The target is the small ribosomal subunit protein bS6 from an unclassified Ignavibacteriota bacterium. Its binding site spans strands, neighboring loops and helices, and the binder is a 63-residue miniprotein.

Target sequence: MAERRRYETTLIINAALEDQEIDAVVSKVTKYIEDNGGEVENIKNAGRRRLAYPINKKYNGCYVHIQFLASSEFQTIYNKFLILEDTILRHLNLDLPDAMIEYRKQRDLEAGKVSTEKVEEKS

Starting binder: SYEEVIAEVEPDGDTATITVDGKTIEANLDTLDLSEKLKEKGYLFDEMNYDAKPVTATLLRIN

All structures here are computed, so every effect on binding is a prediction rather than a measurement.

## Step 1

What does K to I at position 53 do to predicted affinity? It lowers it. The binder's loop lysine rests against target A52, which the shorter, branched isoleucine only grazes.

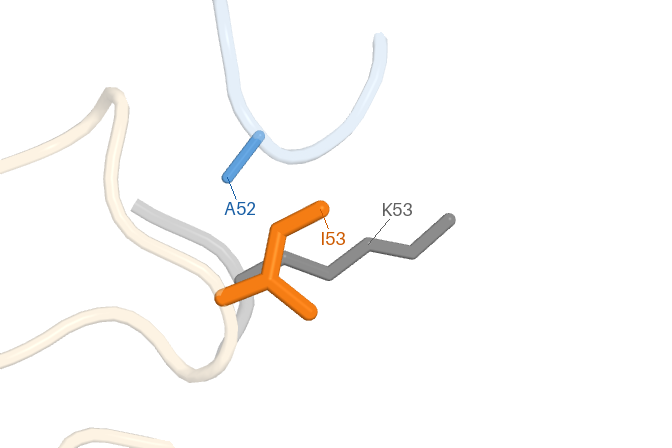
K to I at position 53 near target A52, with the old side chain gray, the new one orange and the target blue. The close-ups each come from a single predicted structure, whose polar contacts are dashed; the text follows the consensus of the predictions, so the two can differ.

## Step 2

Is L to H at position 44 an improvement or a regression? Neither; predicted binding is on par. On the binder's fourth strand, histidine keeps leucine's contact with target P97 but loses A99, which seems dispensable here. Leucine stays.

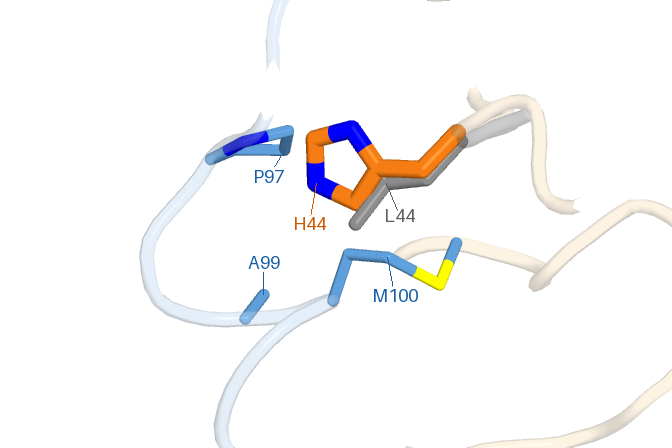
L to H at position 44, with target P97, A99 and M100.

## Step 3

True or false: D to S at position 30 weakens binding? False; the model predicts tighter binding. Like aspartate, this loop serine lies against target H91 and hydrogen-bonds through its backbone to N93. Binder L29 gives up packing on target L92 but gains a backbone hydrogen bond with N93, suggesting that the smaller residue lets the backbones pair better. S30 joins the working design.

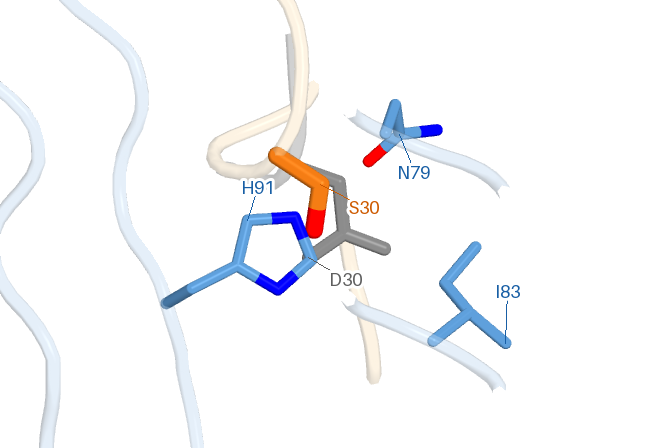
D to S at position 30, with target N79, I83 and H91.

## Step 4

How does K to R at position 39 change binding? It leaves predicted binding about as is. The helix lysine has no lasting target contact, and arginine's new salt bridge to target D95 brings no clear benefit. Lysine stays.

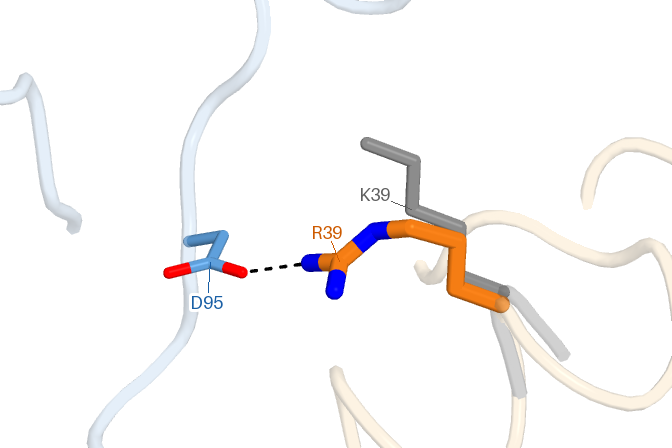
K to R at position 39, with target D95.

## Step 5

What do E to R at position 36 and Y to W at position 50 do to affinity? They raise it, by prediction. Where the helix glutamate made no steady contact, arginine forms a salt bridge with target D95, despite nearing the positive R5. In the loop, the larger tryptophan keeps tyrosine's contacts with target I12, Y63, L92 and the A52 backbone, and adds Y53. Either substitution could be responsible, and both carry forward.

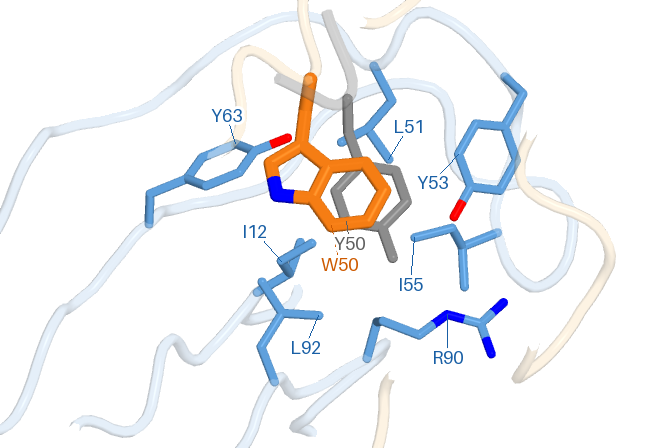
Y to W at position 50, with target residues including I12, Y53, Y63 and L92.

## Step 6

Is pairing P to L at position 11 with K to R at position 39 an improvement or a regression? A predicted regression. On the binder's first strand, leucine meets target Y53 as proline does, and R39 again reaches D95. However, binder L34 and S35 lose contact with target L94, which may outweigh the new salt bridges.

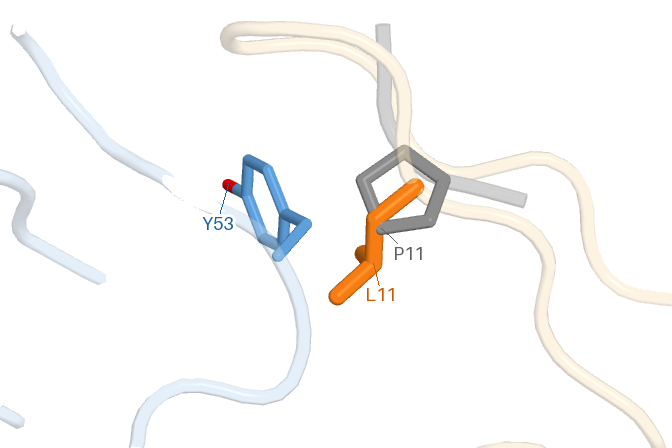
P to L at position 11, with target Y53.

## Step 7

True or false: combining P to L at position 11, M to I at position 48 and A to L at position 52 weakens binding? True, and the predicted loss is large. L11 leaves target Y53, I48 scarcely reaches the target L92 that methionine covers, and L52 adds little contact. Looser packing is a plausible cause, though no single substitution can be blamed.

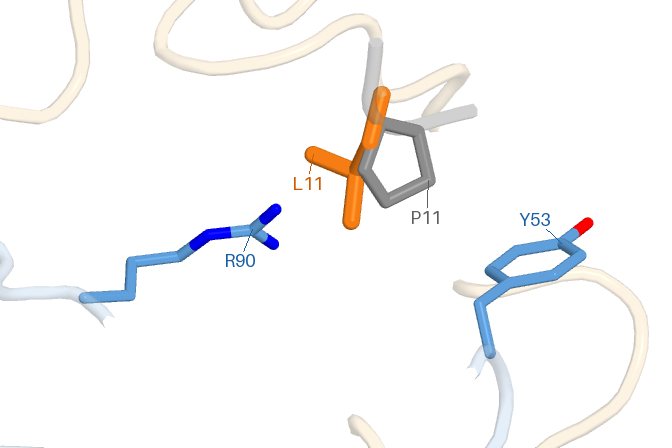
P to L at position 11, with target Y53 and R90.

## Step 8

How do P to L at position 11, M to I at position 48 and N to L at position 49 change binding? They erode it in the model. L11 again leaves target Y53, although I48 now retains L92. Strand position 49 makes no steady contact either way, so its added hydrophobic surface finds no partner on the target.

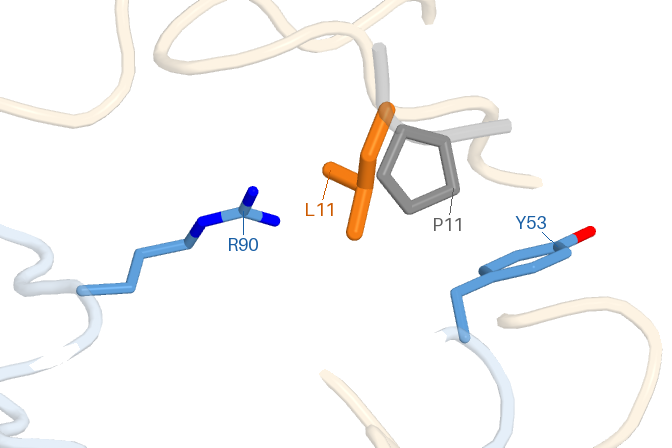
P to L at position 11, beside target Y53 and R90.

## Step 9

What do L to F at position 44 and D to V at position 46 do to predicted affinity? They lower it sharply. Both strand positions gain packing, F44 on target A99 and V46 on Y103. But valine cannot form aspartate's salt bridges with target R104 and R107, a likely cost that this pair does not isolate.

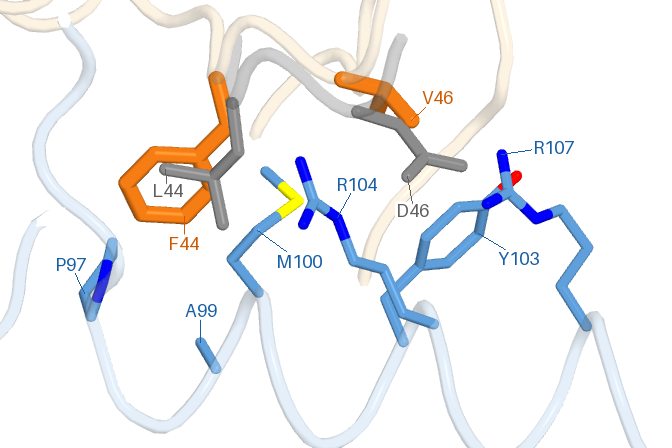
L to F at position 44 and D to V at position 46, with target residues including A99, Y103, R104 and R107.

## Step 10

Is T to I at position 24 an improvement or a regression? A regression in predicted binding. Neither residue on this third strand holds a target contact. Binder W50 loses its packing on target L92, so the effect may be indirect.

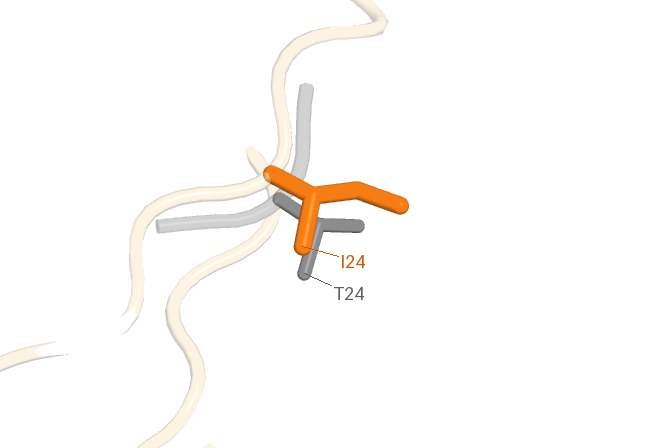
T to I at position 24, with no target residue close enough to draw.

## Step 11

True or false: E to G at position 4 weakens binding? True, according to the prediction. The glutamate hydrogen-bonds to target Y103. Glycine has no side chain to do so, and may also loosen the binder's first strand.

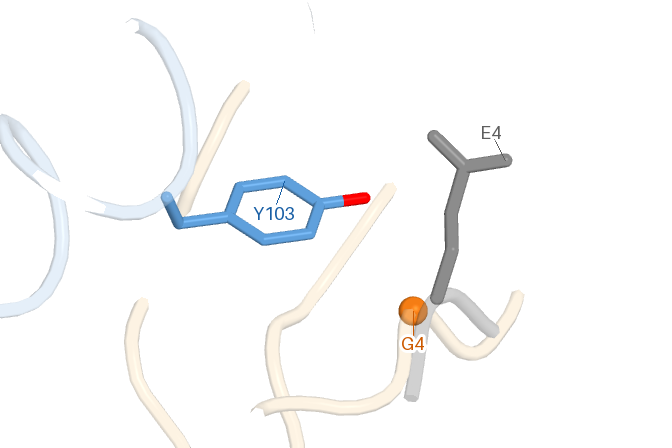
E to G at position 4, with target Y103.

## Step 12

How do S to A at position 30, R to L at position 36 and D to N at position 51 change binding? They severely erode predicted binding. A30 preserves the backbone bonds to target H91 and N93, and loop position 51 remains peripheral. L36 loses arginine's salt bridge to target D95, making it the likeliest, though unproven, cause.

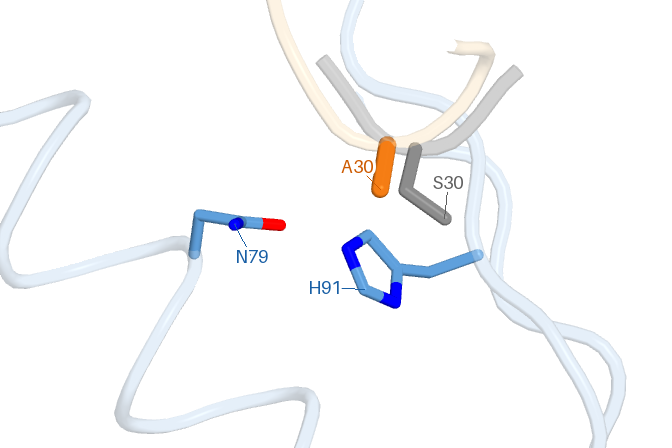
S to A at position 30, with target N79 and H91.

## Step 13

What does P to L at position 11 do to affinity on its own? The model says it lowers it. Both residues touch target Y53, while binder S35 trades a hydrogen bond to target D95 and contact with L94 for packing on D95. These shifts do not clearly explain the loss.

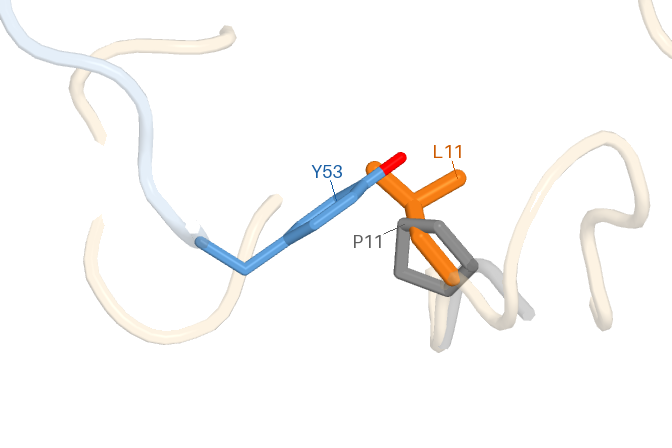
P to L at position 11, beside target Y53.

## Step 14

Is K to R at position 39 an improvement or a regression for the current working design? A large predicted regression. R39 again bridges to target D95, but now also approaches the positive R5. The same substitution was neutral before R36 and W50 arrived, so two binder arginines may be crowding one acidic partner.

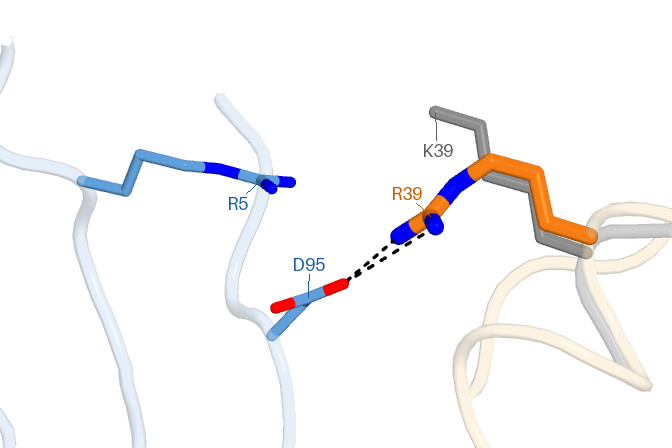
K to R at position 39, with target R5 and D95.

## Step 15

True or false: combining P to L at position 11, L to S at position 34 and A to L at position 52 weakens binding? False; predicted binding tightens. L11 leaves target Y53, L52 only brushes it, and the small helix residue S34 largely withdraws from target L94. Meanwhile binder L32 and S35 settle against target D95.

Step 7 shares both new leucines, so the difference lies in having S34, keeping M48, or both. The helix may seat better, but the contacts leave the reason open. All three substitutions enter the working design.

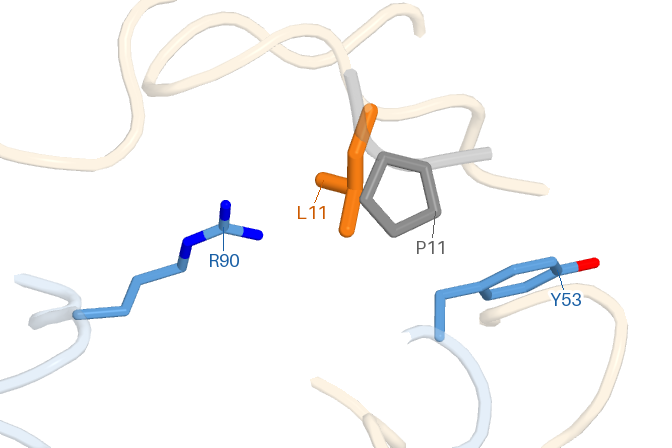
P to L at position 11, near target Y53 and R90.

## Step 16

How does D to E at position 46 change binding? It is predicted to erode it. Glutamate keeps the contact with target M100 and the salt bridges to R104 and R107. The contacts offer no explanation, though the longer side chain may cost more to hold in place.

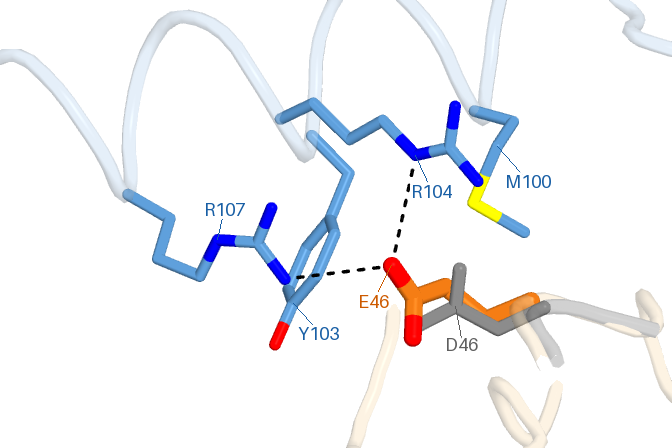
D to E at position 46, with target M100, Y103, R104 and R107.

## Step 17

What do L to V at position 29 and F to W at position 45 do to affinity? They greatly lower it in the model. V29 still meets target L92 and N93, and W45 still covers L92 and L94, but binder L32 slips off target D95. The altered side-chain sizes may fit this hydrophobic patch less well.

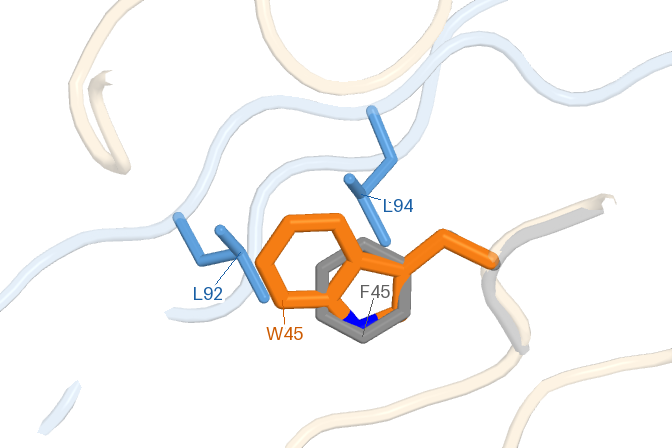
F to W at position 45, with target L92 and L94.

## Step 18

Is L to R at position 32 an improvement or a regression? A large regression is predicted. This helix leucine nestles among target Y7, Q75, N93, L94 and D95. Arginine gains a salt bridge to D95 but loses packing on N93, L94 and D95, suggesting that hydrophobic fit matters more here.

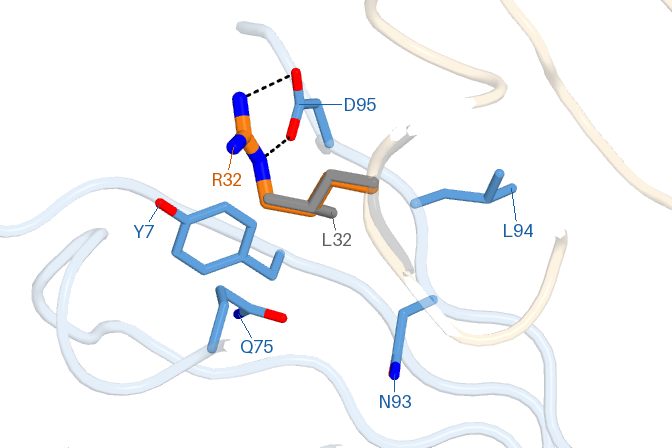
L to R at position 32, with target Y7, Q75, N93, L94 and D95.

## What the target wants

The best design comes from step 15 and is predicted to bind far better than the start, with a confidently modeled interface.

Final binder: SYEEVIAEVELDGDTATITVDGKTIEANLSTLDSSRKLKEKGYLFDEMNWDLKPVTATLLRIN

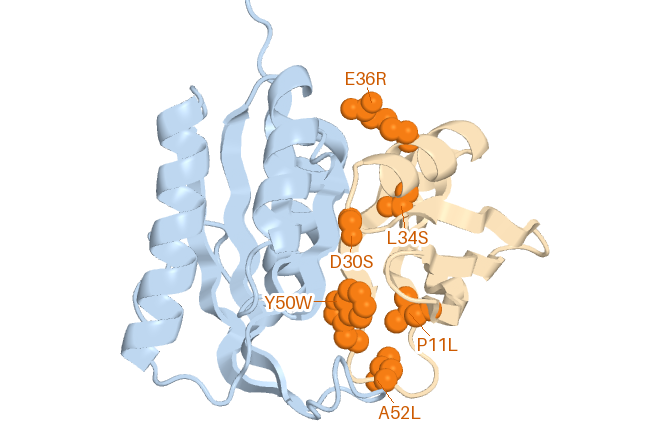
The final complex, with the target pale blue, the binder pale orange and side chains that differ from the start as orange spheres.

The predictions favor backbone hydrogen bonds from binder positions 29 and 30 to target H91 and N93, with a small serine at 30. Around these, binder L29, L32, F45 and M48 provide hydrophobic cover for target L92 and L94. A large aromatic at 50 lies against target I12 and Y63, although its benefit is only seen together with R36.

Among polar contacts, the models favor arginine at 36 for target D95, the short aspartate at 46 for R104 and R107, and glutamate at 4 for Y103. Binder L11, S34 and L52 are supported only as a set.

The predictions argue against adding arginine at 32 or 39 alongside R36, removing those charged contacts, resizing 29 and 45 together, or placing isoleucine at 24 or 53.